Q: How can a nanobody grip a site made largely of beta strands, where small side chains and exposed backbone lie among hydrophobic and charged groups? That is the problem posed by a DUF2606 domain-containing protein from Laceyella. Residues are numbered sequentially along each chain, without an antibody numbering scheme.

The target, possibly one domain of the protein: MRILAGILACFILAGCAHEESKQPKLSPVTIRVLDQEGKPVSRIAVGIEAVIPEEERDSVGAIPKAGLTNENGEIKDQLVPGKKYIIQLGSKKKEVVITDKPMIVELTK

The starting nanobody: QVQLQESGGGLVQPGGSLRLSCAASGFTNSDYIMNWVRQAPGEGREWVSTIWPDGSIKYYADSVKGRFTIARDNVKNTLYLLMDSLKSDDTAVYYCARQLVPVGGKLDVKLSWGQGTQVTVSS

Here is the predicted structure of the unmutated complex.
């Protein structure tokens, strides 16, 4: 039983060892930065960091993504639906969970 | 031509301190996000710390938080990493890296790398 149970447990658990690699479907996200008068702010830096468990991080994947807003005050990217992200503008942080529908995330300068 | 040159590495005992420097040329340091990344022997590269262009925002990997301090001097175009309470697990080549920042489009992590400086923590 112990040897057979070990073999059976290995075979019962074998299904978890054969997952195919999947590329996650991405969802469009627009990050929009406005000033306090509601006008777009161009050329301002925005950072995006995925909230992931530490054991899932590789060394390069933990570096925050960054970009500058365009002349419409926007950054357009594609992110993984169902994942939580921290979007940062200067000292301001905003946690968002990306849905499977296009999203706009607004930040005020 | 963009160039990054690290210095300040060496051999230290556990519990010791080091200050790493990264001299930058060919760009205005204050326009970029800067990073420290390390690579231990036989391992992949591990992100250590990030600093925003104006120095107002600093990020640290959990493995170094409270022990390492990132800083920049935009007048000297120099990036620093102050390392305290060093452990054998901190043994690695340390690289500074400039983070390229796209406009309006896909956010990404694109890095220009330095040459690296060796840090060895051994009793």

A: Such a surface calls for both close packing and partners for its backbone hydrogen bonds. Every structure and binding effect here is a computational prediction, with no experimental measurement behind it. In the starting model, the binder's CDR3 runs along target residues K65 to N70 and makes backbone hydrogen bonds with the target's L68 and K76. CDR2 covers target G47, P64, Q88 and G90, while the binder's framework W47 rests against target A62 and I63.

Q: What does I33->V do in the binder's CDR1?

A: The mutant is superior by the score and becomes the parent sequence, the one on which further mutations are made. Both isoleucine and the smaller valine only graze target A66. New contacts appear elsewhere, with binder E46, W47 and Y59 meeting target D58, P64 and E49, respectively. Removing a carbon may let the surrounding interface settle more closely.

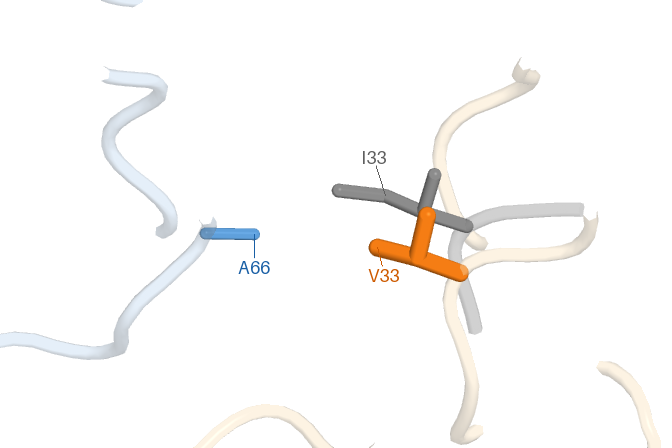
I33->V beside target A66, with the old side chain gray, the new one orange and the target's residues blue. The close-ups each come from a single predicted structure, whose polar contacts are dashed; only those that persist from model to model count as bonds in the text.

Q: And N29->F, also in CDR1?

A: By the score it is superior, so F29 joins V33 in the parent sequence. Neither the polar asparagine nor the aromatic phenylalanine keeps a consistent contact with the target, and the contacts do not explain the gain.

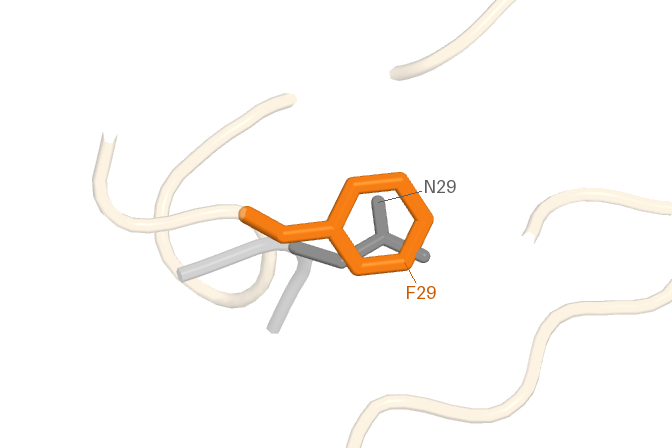
N29->F, with no target residue near enough to be drawn.

Q: How does Y59->I fare in CDR2?

A: It is far inferior by the score. Binder Y59 lies against target E49 and P64 and forms a hydrogen bond with target Q88, whereas the mutant cannot be placed reliably. Isoleucine has neither a flat ring nor a hydroxyl, so it probably gives up both packing and a polar link.

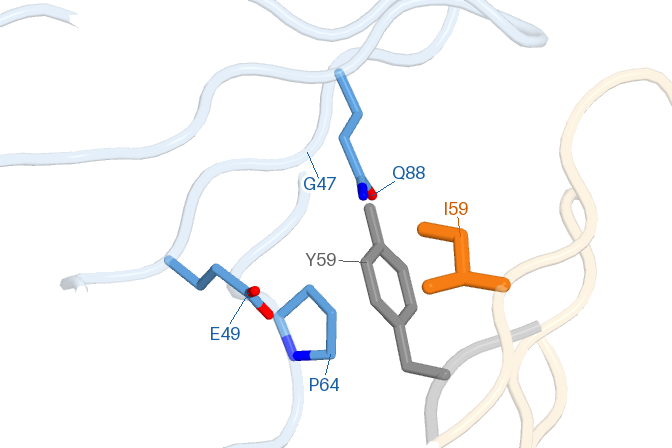
Y59->I among target G47, E49, P64 and Q88.

Q: What about P102->A in CDR3?

A: This mutant is far inferior to the parent sequence. Binder P102 shares a backbone hydrogen bond with target L68, and with alanine no dependable complex emerges. Alanine could make that bond in principle, which suggests that proline's ring matters for holding the loop in shape.

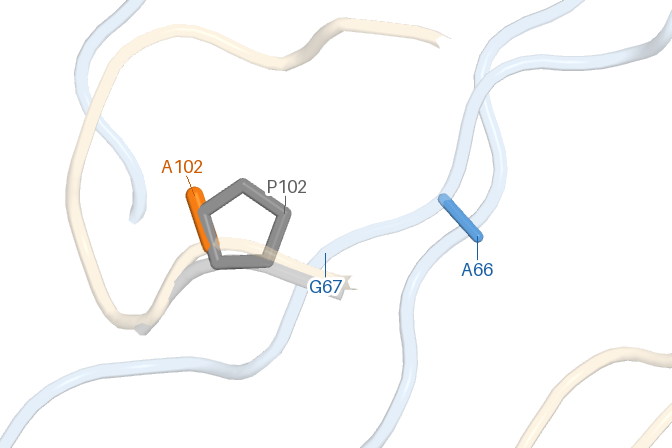
P102->A beside target A66 and G67.

Q: What happens with I57->L in CDR2?

A: The score rates it far inferior. Binder I57 sits against target Q88 and G90, but the leucine mutant's position on the target is uncertain. The two side chains are equal in size and similarly hydrophobic, so the fit may depend on where they branch.

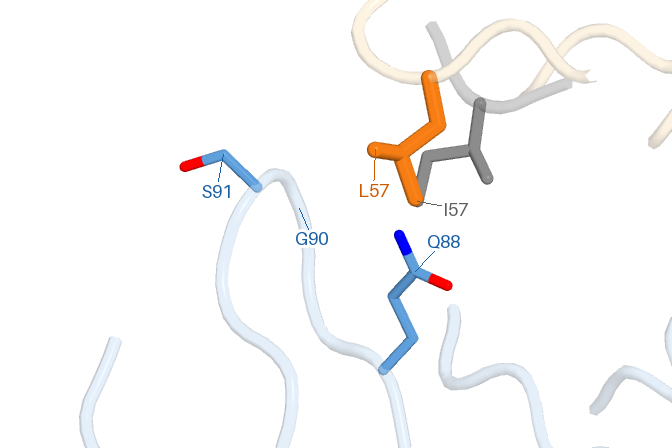
I57->L near target Q88, G90 and S91.

Q: And L100->D in CDR3?

A: It comes out far inferior by the score. The binder's leucine only brushes target A66, and aspartate holds no lasting contact. So small a loss hardly explains the drop. A charge held close to the backbone might disturb the loop or be costly to shield from water.

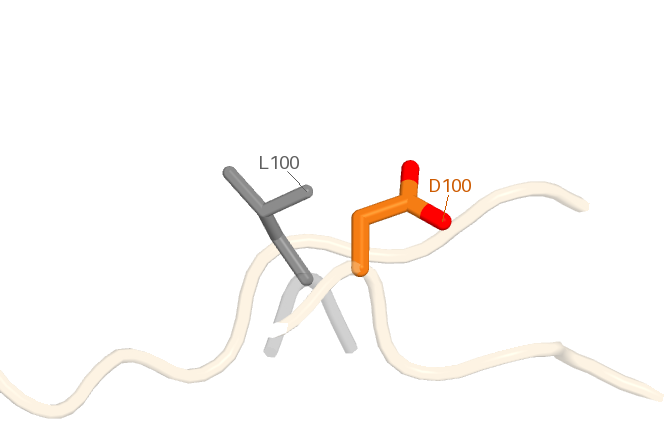
L100->D, with no target residue within drawing range.

Q: What is the result of W52->Y in CDR2?

A: The mutant is inferior by a wide margin. In the parent sequence, W52 spreads over target A45, V46 and G47, while tyrosine yields no trustworthy arrangement. Alanine and glycine leave a strand relatively exposed, and tryptophan's double ring probably covers it in a way a single ring cannot.

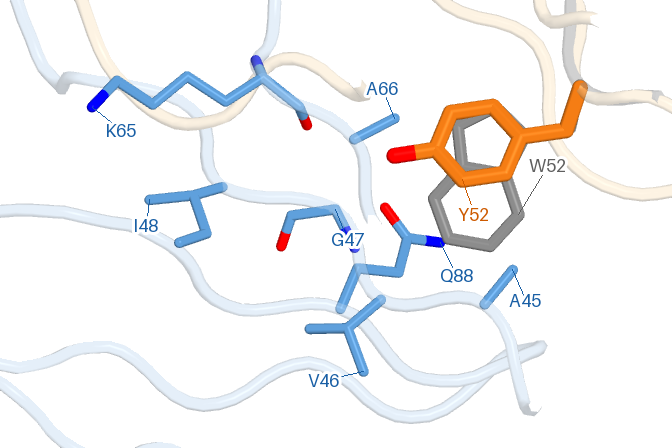
W52->Y, with the mutant laid onto the earlier design's pose, near target A45 to I48, K65, A66 and Q88.

Q: How does the binder take I57->T?

A: By the score, this is far inferior. Isoleucine's contacts with target Q88 and G90 give way to an unresolved binding mode. Threonine keeps the branch at the beta carbon but is smaller and polar. Taken with leucine, it suggests a need for both the shape and the nonpolar bulk of isoleucine.

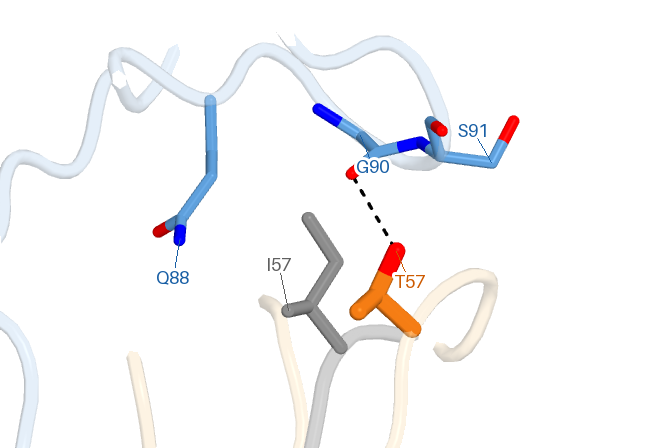
I57->T alongside target Q88, G90 and S91.

Q: What does G104->E do in CDR3?

A: It leaves the design far inferior by the score. The backbone of binder G104 forms hydrogen bonds with those of target L68 and K76, and the mutant has no credible placement. Glycine allows a close approach and unusual backbone angles, either of which glutamate could prevent.

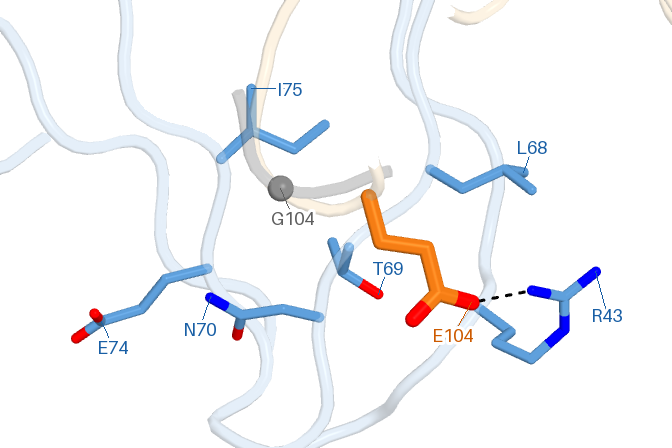
G104->E amid target R43, L68, T69, N70, E74 and I75.

Q: And T50->M in CDR2?

A: That is also far inferior. Binder T50 rests on target P64, and with methionine the model finds no convincing fit. The binder's W47 and Y59 touch the same proline, so a longer side chain may crowd an already occupied space.

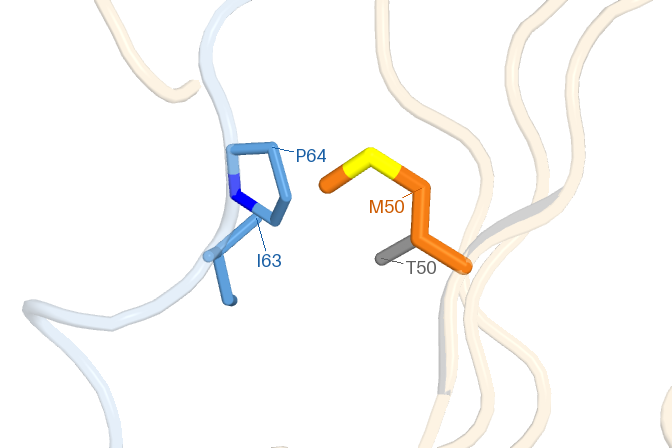
T50->M near target I63 and P64, with the mutant superimposed on the earlier design's pose.

Q: How does V103->L in CDR3 compare?

A: It is far inferior to the parent sequence by the score. The binder's valine touches both L68 and N70 of the target, while leucine retains only L68. The compact, beta-branched valine seems better shaped for this spot, and it may also favor an extended backbone between the neighboring hydrogen bonds.

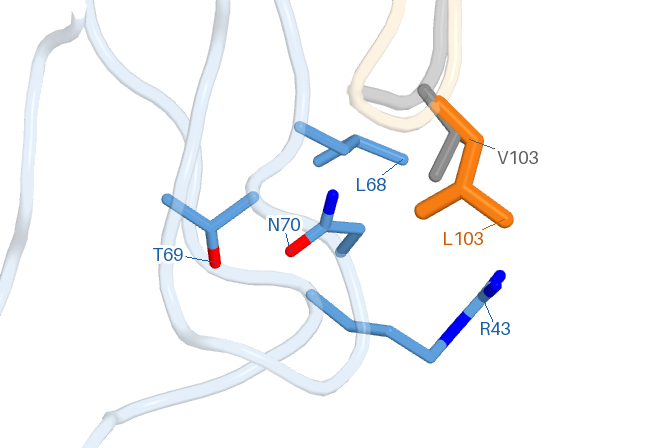
V103->L facing target R43, L68, T69 and N70.

Q: What about L100->E in the binder?

A: This mutant is superior by the score, and E100 is carried forward with F29 and V33. Like leucine, glutamate makes only glancing contact with target A66, so the contacts leave the gain unexplained. Negative charge alone cannot account for it, given the result with aspartate. Perhaps the extra methylene preserves some of leucine's packing and lets the charge reach water.

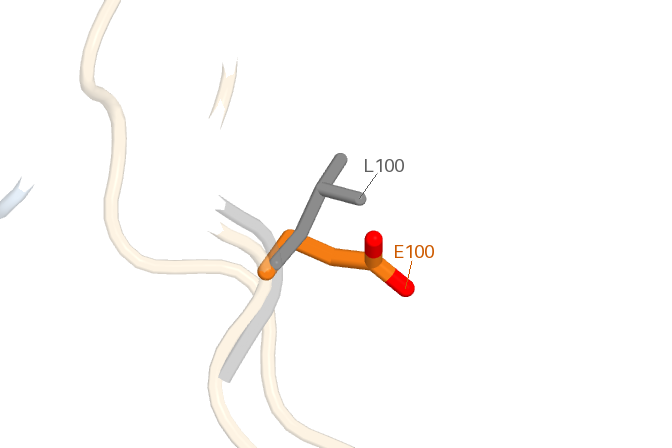
L100->E, with no target residue close enough to appear.

Q: What happens with Q99->R in CDR3?

A: The score puts it far below the parent sequence. Binder Q99 forms a hydrogen bond to the backbone of target P64, and the arginine mutant has no well-defined place on the target. Arginine can donate hydrogen bonds too, but its length and charge may not suit the space.

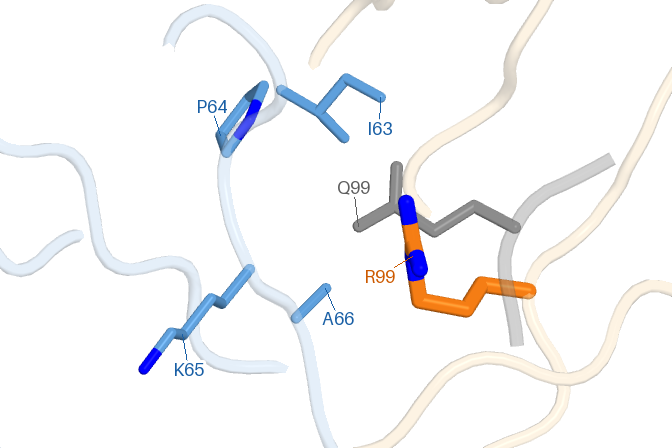
Q99->R next to target I63, P64, K65 and A66.

Q: And Q99->V at the same position?

A: Valine is far inferior as well. Its side chain cannot make glutamine's hydrogen bond to target P64, and the modelled complex is unreliable. Together, the two mutants point to a need for a donor of suitable reach.

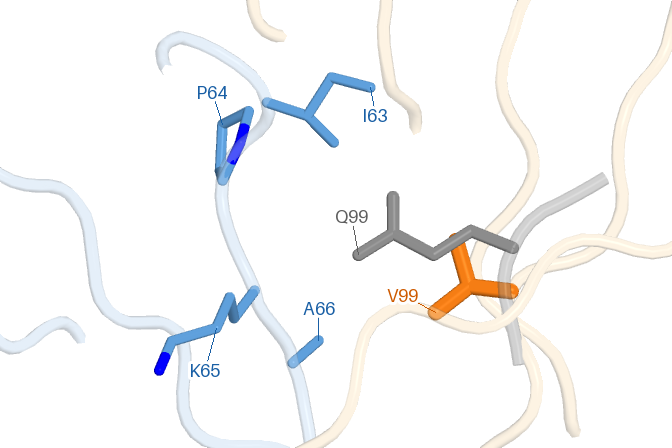
Q99->V beside target residues I63 to A66.

Q: How does V109->I fare in CDR3?

A: It is about level by the score, so the parent sequence keeps valine. Either side chain lies against target I63 and K65. There appears to be room for an extra carbon, though no clear benefit from it.

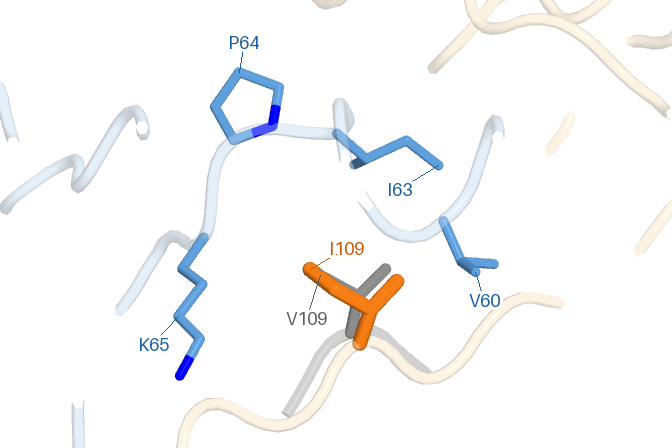
V109->I near target V60, I63, P64 and K65.

Q: What does V101->Y do in that loop?

A: The result is far inferior by the score. Binder V101 nestles against target G67 and L68, whereas tyrosine leaves the binding geometry in doubt. A large ring here could hold the loop away from the strand and strain the nearby backbone hydrogen bonds.

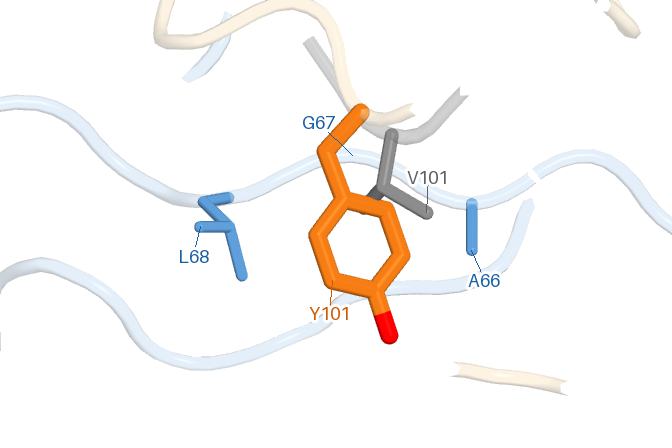
V101->Y beside target A66, G67 and L68.

Q: And W52->S in CDR2?

A: By the score it is far inferior. Tryptophan covers target A45, V46, G47 and Q88, while serine only skims target A45 and A66, and the binder shifts. Binder V33, I57 and Y59 gain contacts with target A66, V46 and G47, respectively. However, binder W47 loses target A62, binder V101 loses target G67, and binder Q99 loses its hydrogen bond to target P64. As with tyrosine, the inference is that the broad indole ring helps seat the whole interface.

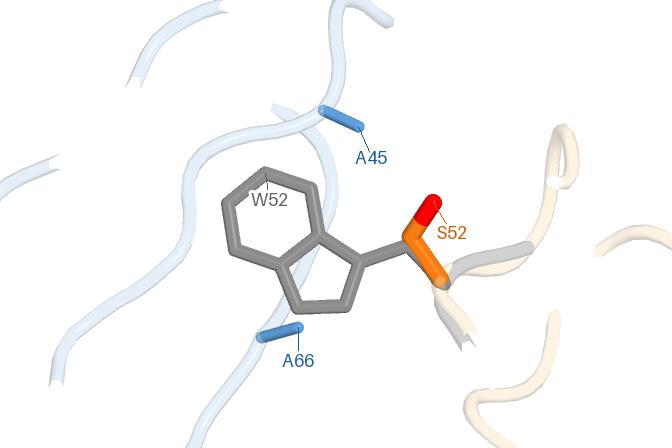
W52->S near target A45 and A66, with the old binder laid onto the new pose.

Q: What about P102->G in CDR3?

A: This mutant is far inferior to the parent sequence. With proline, the binder's backbone bonds to that of target L68, and with glycine no placement is reliable. Glycine and alanine both remove the ring's constraint, consistent with a loop that benefits from being held in shape.

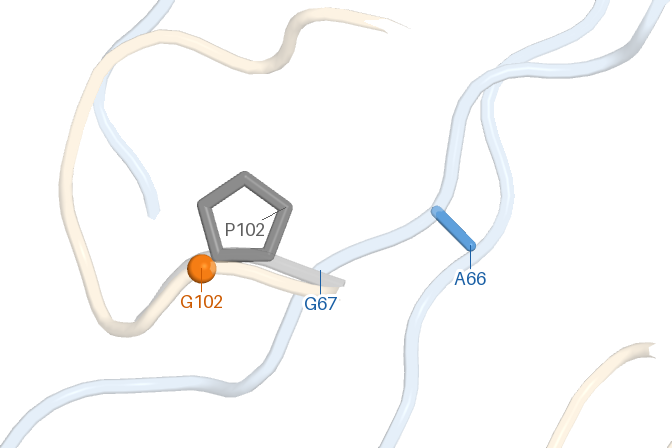
P102->G next to target A66 and G67.

Q: Which design stands highest overall?

A: The one carrying N29->F, I33->V and L100->E. It is far superior to the start by the score, and its interface is predicted with confidence.

Its sequence: QVQLQESGGGLVQPGGSLRLSCAASGFTFSDYVMNWVRQAPGEGREWVSTIWPDGSIKYYADSVKGRFTIARDNVKNTLYLLMDSLKSDDTAVYYCARQEVPVGGKLDVKLSWGQGTQVTVSS

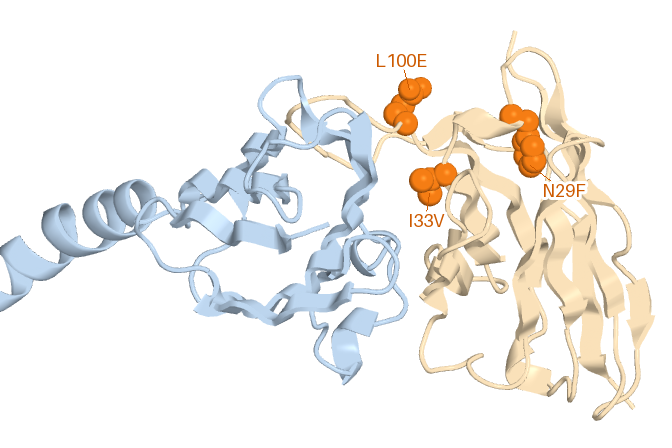
The whole final complex, with the target pale blue, the binder pale orange and the side chains that differ from the start as orange spheres.

Q: What does this target want from a binder?

A: The predictions favor a CDR3 that pairs its backbone with target L68 and K76, using compact valines at binder positions 101 and 103, proline at 102 and glycine at 104. They also favor binder Q99 as a donor to the backbone of target P64. In CDR2, they prefer broad W52 over target A45 to G47, nonpolar, beta-branched I57 against target Q88 and G90, Y59 bonding to target Q88, and small T50 beside target P64. Binder W47 and L107 add packing, though no mutant probes them.

The predicted gains come from binder positions with little or no target contact, namely F29, V33 and E100, and position 109 accepts valine or isoleucine. The predictions argue against aspartate at 100, shrinking the CDR2 aromatics, loosening the proline, or adding bulk where the chains lie close. At these closely fitted positions, even a swap as mild as isoleucine or valine to leucine is disfavored.